A nanobody against ketohydroxyglutarate aldolase

The target was ketohydroxyglutarate aldolase from Actinophytocola xanthii, or possibly one domain of it: MERVTVTIEDGADFSTVVEALRRAGFTVAEPLETLGVVTGTVERDALASLSAVPGVSDVERQYEIQLPPPDAPVQ

The starting binder was a nanobody (VHH): DVQLVESGGGLVQPGGSLRLSCAYSGSIIEPLFMDWYRQAPGKERELVAGILRGSTGYADSTNYADSVKGRFTISRDSAKNTVYLQMNSLKPEDTAVYYCNAFVVTRFSSYDYWGQGTQVTVSS

Here is the predicted structure of the unmutated complex.
């Protein structure tokens, strides 16, 4: 299995795109809707299929999530 | 709206072959997936084979249940909006109603469409 980060287009419906990703073989670990990103895992053979999902702008292999620290102040 | 028309089911002897067809018509949005499921009496419906439409410049992606690998082949004729399931080396345990499923997705909405099913019976 591969850890991936999927970036979802502005203006696309986040939950709709995530559901389509699940149908394409993506197992969701963390939906980060405010960042337009969802992290999870997929089998290596299905990795290329994630970018065929409408509303996906990028798929990055490996664990490269750009998250704010969990204890960061909210402005 | 979207319609799925299944054909090709029937009665066949063990070791025989059948080809199922599923024609998609209706809406202007092409499905992202077209899959075959089957349901035997008293059992839950299970995925048999699936085909994901390839992105621009890439071939379609296919997948299969372990129980049919090497015996069944899913394929697509994009000019006819039709997906086929070639079933070879059929066994009595392949007896089931086979359903075509199409998953249509946009950036805003997703929809599942199902055919009515076609019976496949493998018996002497």
């Amino acid at each position: 299995m591969e850890r991936v980060t999927v970036t979802i287009e502005d203006g696309a419906d986040f939950s709709t795109v995530v559901e389509a990703l699940r149908r394409a073989g993506f197992t969701v670990a963390e939906p980060l809707e405010t960042l337009g990103v969802v992290t999870g895992t997929v089998e290596r053979d299905a990795l290329a299929s994630l970018s065929a999902v409408p509303g996906v702008s990028d798929v990055e292999r490996q664990y490269e999530i750009q998250l704010p620290p969990p204890d960061a102040p909210v402005q | 709206d979207v319609q799925l028309v299944e054909s090709g089911g029937g009665l066949v002897q063990p070791g025989g072959s059948l080809r199922l067809s599923c024609a998609y018509s209706g809406s202007i949005i092409e499905p992202l997936f077209m899959d075959w499921y089957r349901q035997a009496p008293g059992k839950e419906r299970e995925l048999v084979a699936g085909i994901l439409r390839g992105s621009t410049g890439y071939a379609d992606s296919t997948n299969y249940a372990d129980s049919v690998k090497g015996r069944f082949t899913i394929s697509r004729d994009s000019a006819k909006n039709t997906v086929y399931l070639q079933m070879n080396s059929l066994k009595p345990e392949d007896t089931a109603v086979y359903y075509c499923n199409a998953f249509v997705v946009t950036r805003f909405s997703s929809y599942d469409y199902w055919g009515q099913g076609t019976q496949v019976t493998v018996s002497s």

The site was largely helical, taking in the target's T16, V17, A20, R23 and A24, along with D45, A46, A48, S49, S51 and A52. Target loops supplied E9, G11, A12, D13, V53, P54 and G55. Positions are numbered sequentially along each chain, with no antibody numbering scheme. All structures and binding outcomes here were computed, and none was measured. Each step made one mutation in the incumbent, the best design up to that point, which at first was the starting nanobody.

Step 1 changed V to F at position 105, in the binder's CDR3, where the valine rested against the target's A20 and P54. The mutant was predicted to bind less avidly than the incumbent, and was dropped. It could not be placed on the target with confidence. Valine probably suited the space by these two small nonpolar residues, and an aromatic ring may have been too bulky for it.

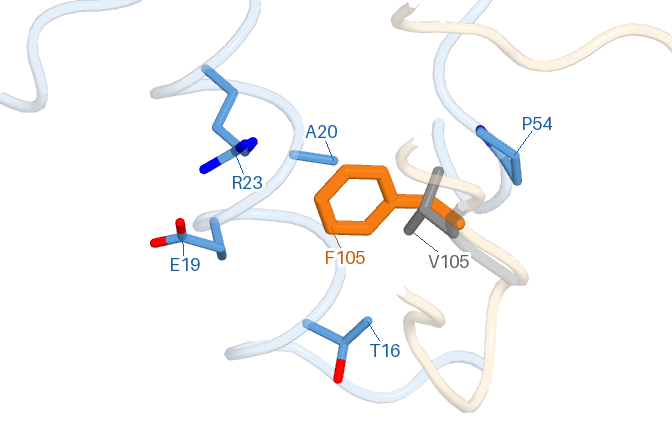
V to F at position 105, with the old side chain in gray, the new one in orange, and the target's T16, E19, A20, R23 and P54 in blue. Here and below, any dashes link polar atoms that lie close in one sampled model; the discussion ignores those that don't recur across predictions.

Step 2 changed T to R at position 106, where the threonine only grazed the target's T16 and P54. The change was predicted to hurt binding, and the threonine stayed. No reliable bound structure emerged. With so little contact to lose, the cause was unclear, though a long, charged side chain may have been hard to accommodate in this part of CDR3.

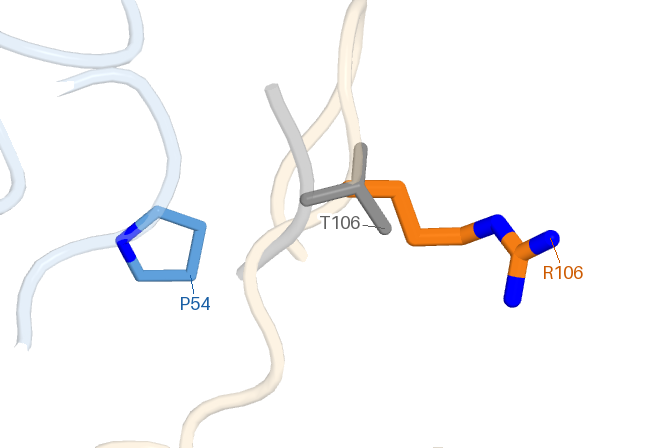
T to R at position 106, beside the target's P54.

Step 3 changed F to Y at position 108, a CDR3 residue whose backbone hydrogen-bonded to the target's T16. In the prediction, the binder with tyrosine matched the incumbent and did not replace it. The backbone bond survived, while the binder's neighboring R107 lost its packing against the target's P54. The added hydroxyl found no partner, so it apparently had little to offer.

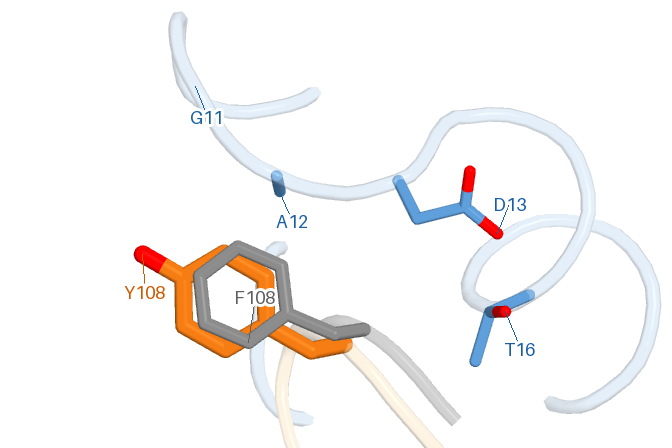
F to Y at position 108, with the target's G11, A12, D13 and T16.

Step 4 changed F to L at position 108, the same phenylalanine with the backbone bond to the target's T16. My read of the prediction was that there was probably no real difference in affinity, so the incumbent stood. Leucine kept the bond and also leaned on the target's A12. The aromatic ring seemed dispensable, as would be expected if the main chain did the work.

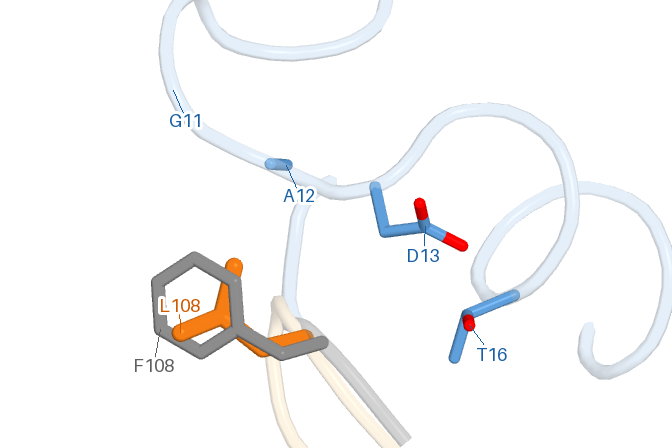
F to L at position 108, near the target's G11, A12, D13 and T16.

Step 5 changed F to W at position 108, enlarging the side chain at that same main-chain contact with the target's T16. The mutant was expected to bind just as the incumbent did, and was not kept. Tryptophan preserved the contact and added a hydrogen bond to the backbone of the target's G11. A bond at the edge of an interface may do little more than replace one to water.

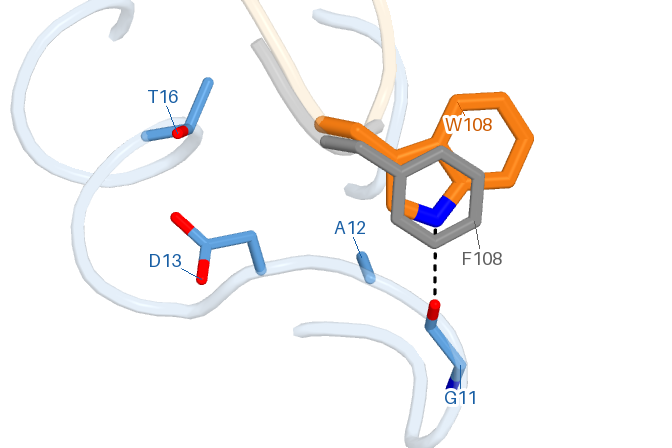
F to W at position 108, alongside the target's G11, A12, D13 and T16.

Step 6 changed T to V at position 106, where the threonine lay in light contact with the target's T16 and P54. The change was computed to hurt binding and was discarded. The complex could not be modelled with confidence. Valine has nearly the shape of threonine but carries a methyl in place of the hydroxyl, so size was an unlikely cause. A small polar group may have helped the loop hold its shape.

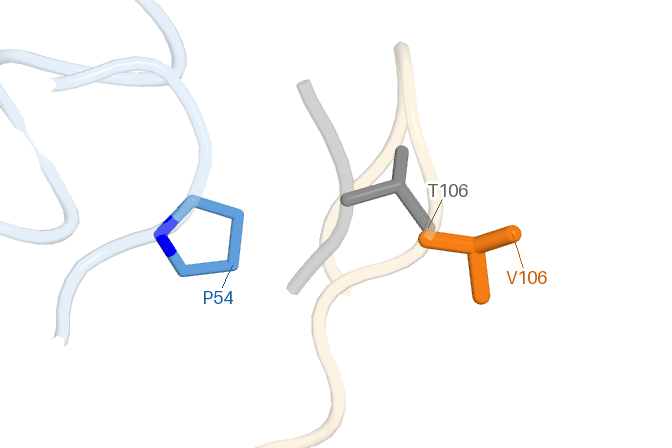
T to V at position 106, with the mutant laid onto the earlier design's pose near the target's P54.

Step 7 changed S to L at position 109, a CDR3 serine that just brushed the target's T16. The binder with leucine was predicted to match the incumbent, which stayed in place. Leucine made the same faint contact. Its extra nonpolar bulk seemed to find no surface to bury itself against.

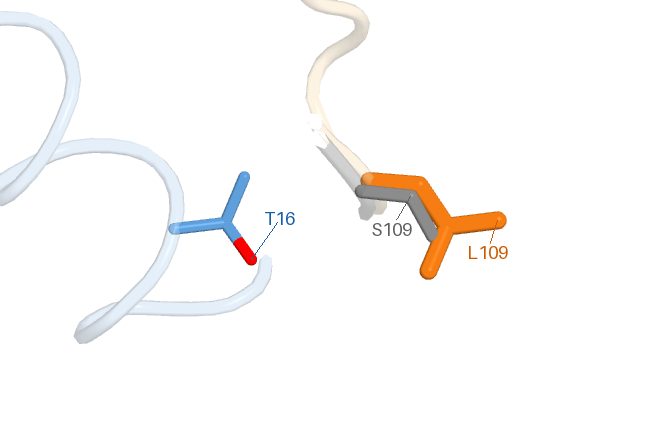
S to L at position 109, near the target's T16.

Step 8 changed F to L at position 103, where the CDR3 phenylalanine lay against the target's A20 and R23. I read the computed result as probably no real change in affinity, and the phenylalanine was retained. Leucine still packed against R23 but no longer reached A20. Nonpolar contact with the long arginine side chain was perhaps enough here.

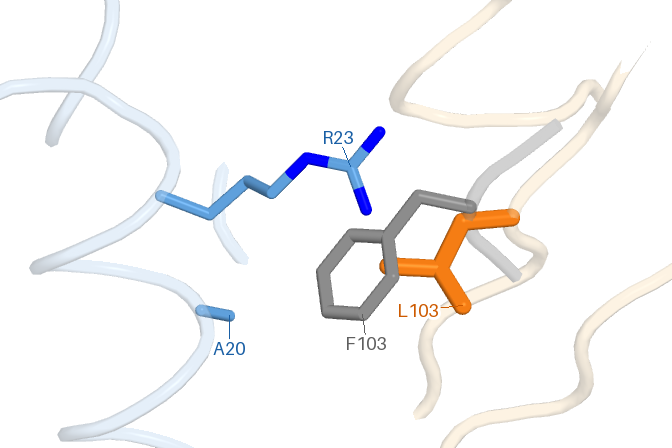
F to L at position 103, with the target's A20 and R23.

Step 9 changed F to N at position 108, putting a small polar side chain on the residue whose backbone held the target's T16. The mutant was predicted to bind as avidly as the incumbent, and was set aside. Asparagine kept that bond and made another to the backbone of the target's D13. Aromatic, aliphatic and polar residues had now all fared alike, which pointed to the shared backbone bond as the useful part of this position.

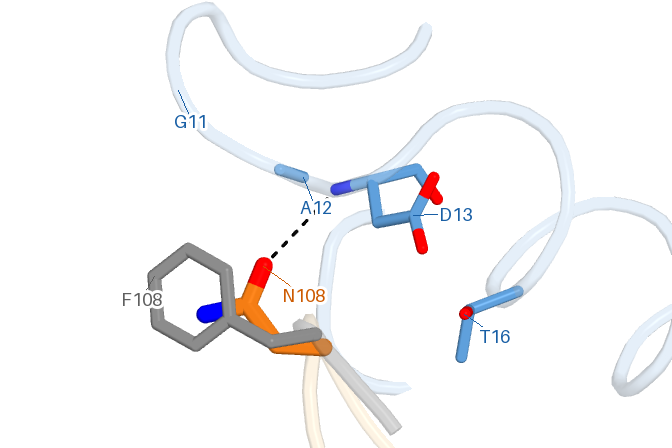
F to N at position 108, beside the target's G11, A12, D13 and T16.

Step 10 changed T to N at position 106, the threonine that skimmed the target's T16 and P54. The change was modelled as neutral for binding and was not carried forward. Asparagine touched the same residues just as lightly. Set beside the arginine and valine results, this suggested a preference for a small, uncharged, polar side chain, possibly for the sake of the loop itself.

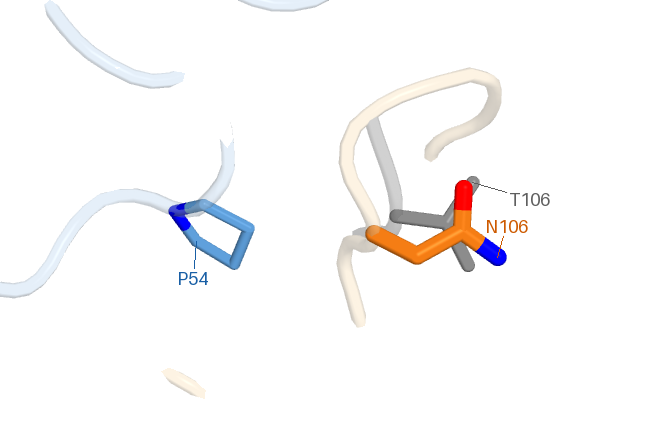
T to N at position 106, next to the target's P54.

Step 11 changed S to N at position 110, another CDR3 serine in marginal contact with the target's T16. The binder with asparagine was predicted to underperform the incumbent, so the serine stayed. Its placement on the target was uncertain. The contacts did not explain the loss, though the larger side chain may have disturbed the fold of the loop.

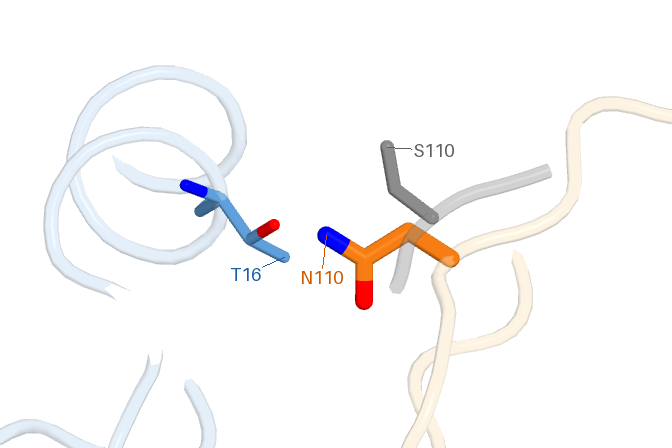
S to N at position 110, with the mutant laid onto the earlier design's pose by the target's T16.

Step 12 changed S to A at position 109, removing the hydroxyl from a serine at the fringe of the target's T16. My read was that predicted affinity probably did not move, and the incumbent was unchanged. Alanine made the same glancing contact. Since serine, leucine and alanine all served, this side chain appeared to contribute little.

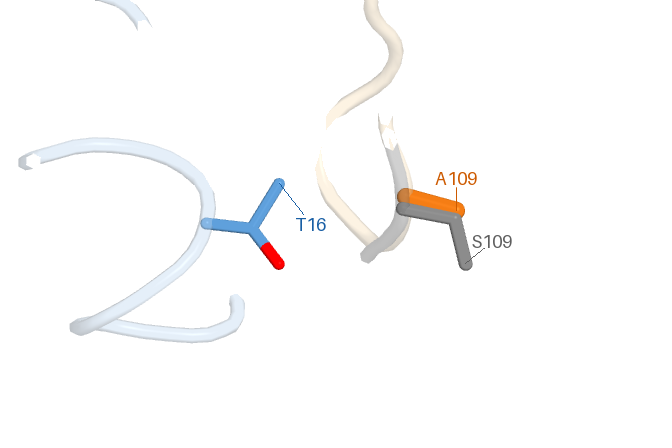
S to A at position 109, beside the target's T16.

Step 13 changed D to Y at position 35, in CDR1, where the aspartate only just reached the target's R23. The mutant was expected to bind about as well as the incumbent, and was not adopted. Tyrosine lay along R23 and hydrogen-bonded to its backbone. These gains may have been offset by removing a negative charge from beside the arginine.

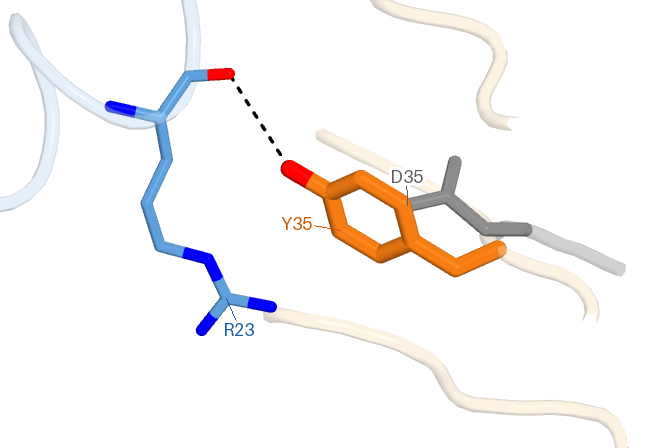
D to Y at position 35, with the target's R23.

Step 14 changed L to V at position 32, a CDR1 leucine nestled against the target's A52, V53 and P54. The change was predicted to hurt binding, and the leucine was kept. No dependable arrangement of the complex was found. Valine is shorter and branches closer to the backbone, so it probably could not reach across this nonpolar patch as leucine did.

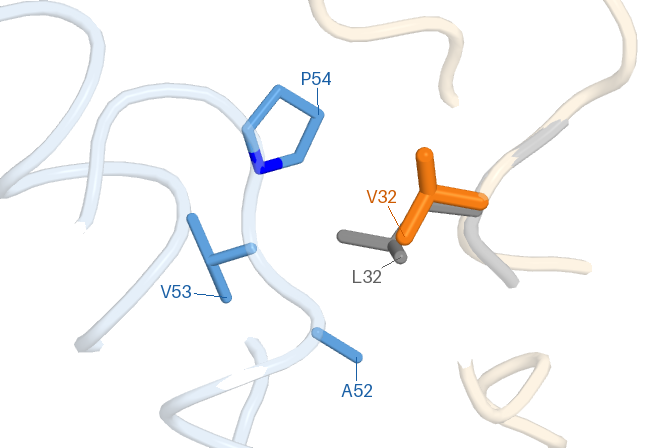
L to V at position 32, with the target's A52, V53 and P54.

Step 15 changed G to A at position 54, a CDR2 glycine with no consistent contact with the target. The binder with alanine was predicted to outbind the incumbent, and took its place. The new residue sat against the target's A48, and the binder's adjacent S55 gained a backbone-to-backbone hydrogen bond with that same alanine. The methyl group probably added a little packing while restricting a flexible loop to a shape that fitted the helix.

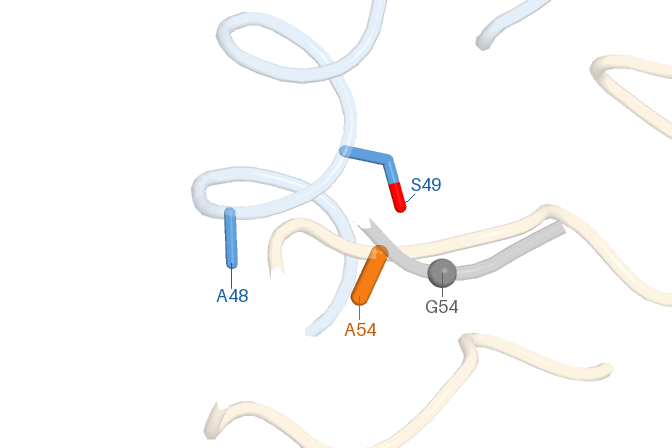
G to A at position 54 of the binder, near the target's A48 and S49.

Step 16 changed L to P at position 52, a CDR2 leucine that in the new incumbent rested on the target's A24 and S49. I read the prediction as a probable loss in affinity, and the mutation was dropped. Proline kept only a faint contact with S49. The binder's R53 lost its backbone hydrogen bond to the target's S49, and the binder's A54 and S55 lost their hold on the target's A48.

There were gains elsewhere: the binder's F33 met the target's A24, while the binder's D35 and N101 formed a salt bridge and a hydrogen bond, respectively, with the target's R23. These did not make up the difference. Proline's rigid ring likely bent CDR2 away from the helix.

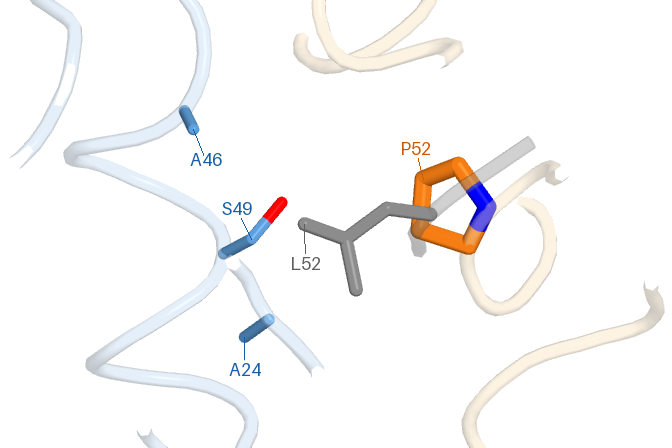
L to P at position 52 of the binder, with the target's A24, A46 and S49.

Step 17 changed I to T at position 28, a CDR1 isoleucine that made no lasting contact with the target. The mutant was predicted to bind more avidly than the incumbent and succeeded it, carrying the alanine at position 54 along. Threonine made no lasting contact either, so the interface did not explain the gain. An indirect effect on the shape of CDR1 was one possibility.

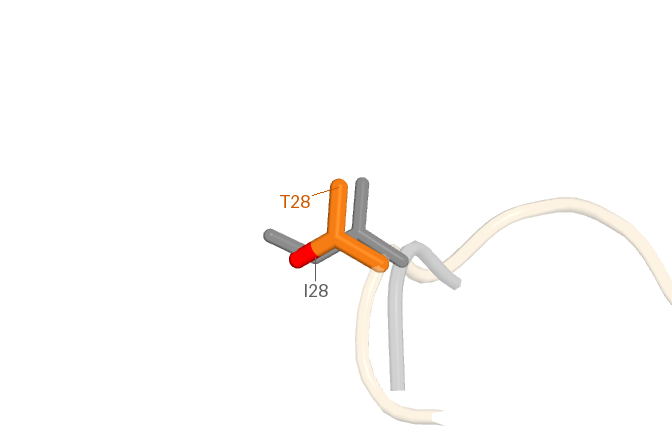
I to T at position 28, with no target residue close enough to be drawn.

Step 18 changed R to E at position 107. This CDR3 arginine formed a salt bridge with the target's E9, lay against its A12 and P54, and shared a backbone-to-backbone hydrogen bond with its D13. The change was computed to be neutral for binding, and the arginine remained. Glutamate put a like charge near E9 but kept the packing and the backbone bond. Those contacts apparently mattered more than the charge pair, which may have been weakened by surrounding water.

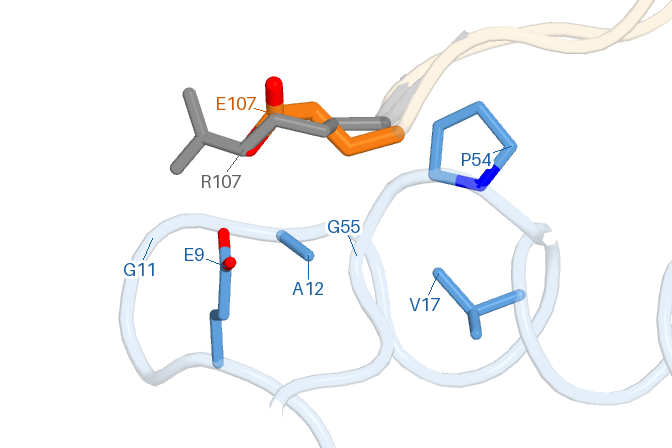
R to E at position 107, with the target's E9, G11, A12, V17, P54 and G55.

Step 19 changed F to I at position 33, where the CDR1 phenylalanine leaned on the target's R23. In the prediction, the binder with isoleucine outbound the incumbent, and it was kept. Isoleucine still packed against R23, and the binder's N101 gained a hydrogen bond to that arginine. The smaller side chain may have given R23 room to reach a polar partner while preserving nonpolar contact.

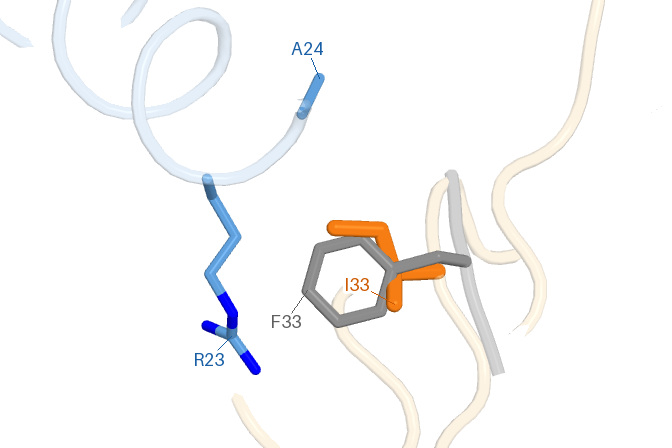
F to I at position 33, with the target's R23 and A24.

The best design overall combined G to A at position 54, I to T at position 28 and F to I at position 33. It was predicted to bind far better than the starting nanobody, although its modelled interface was only moderately confident.

Its sequence was: DVQLVESGGGLVQPGGSLRLSCAYSGSTIEPLIMDWYRQAPGKERELVAGILRASTGYADSTNYADSVKGRFTISRDSAKNTVYLQMNSLKPEDTAVYYCNAFVVTRFSSYDYWGQGTQVTVSS

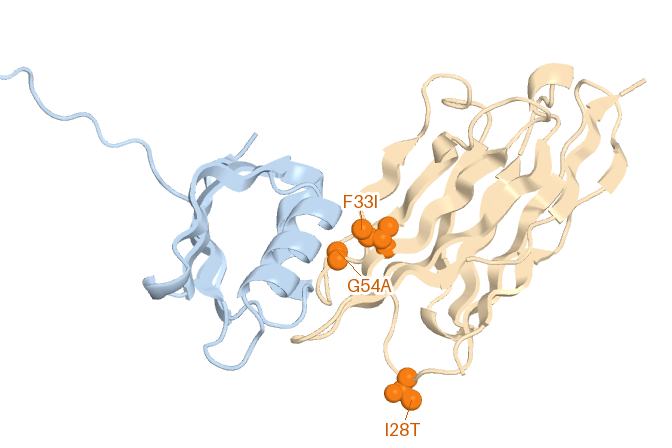
The whole final complex, with the target in pale blue, the binder in pale orange, and the side chains that differ from the start as orange spheres.

Taken together, the predictions favored nonpolar side chains of the right size against the target's small nonpolar residues. The binder's L32 covered the target's A52 and V53, and the binder's V105 covered the target's A20 and P54. Around the target's R23 they favored a mix of packing and polar partners. The binder's I33 and F103 supplied the packing, with leucine also acceptable at 103, while its D35 and D112 made salt bridges and its N101 a hydrogen bond.

In CDR2 the predictions favored L52, against the target's A24 and S49, and alanine over glycine at 54. The alanine's own contact with the target's A48 was not evident in the final model, but the binder's S55 still hydrogen-bonded to that residue's backbone, and the binder's R53 used its own backbone to bond to the target's S49. The binder's Y58 and framework S61 extended the contact to the target's A48 and A46, respectively. Threonine was favored over isoleucine at binder position 28, for no evident reason.

In CDR3, backbone bonds from binder positions 107 and 108 to the target's D13 and T16 seemed to count for more than the charge at 107 or the side chain at 108, and position 109 was similarly tolerant. Light contact did not always mean freedom, however: the predictions favored threonine or asparagine at 106 and serine at 110. The changes to avoid in the binder were a shorter valine at 32, proline at 52, a bulky ring at 105, arginine or valine at 106, and asparagine at 110.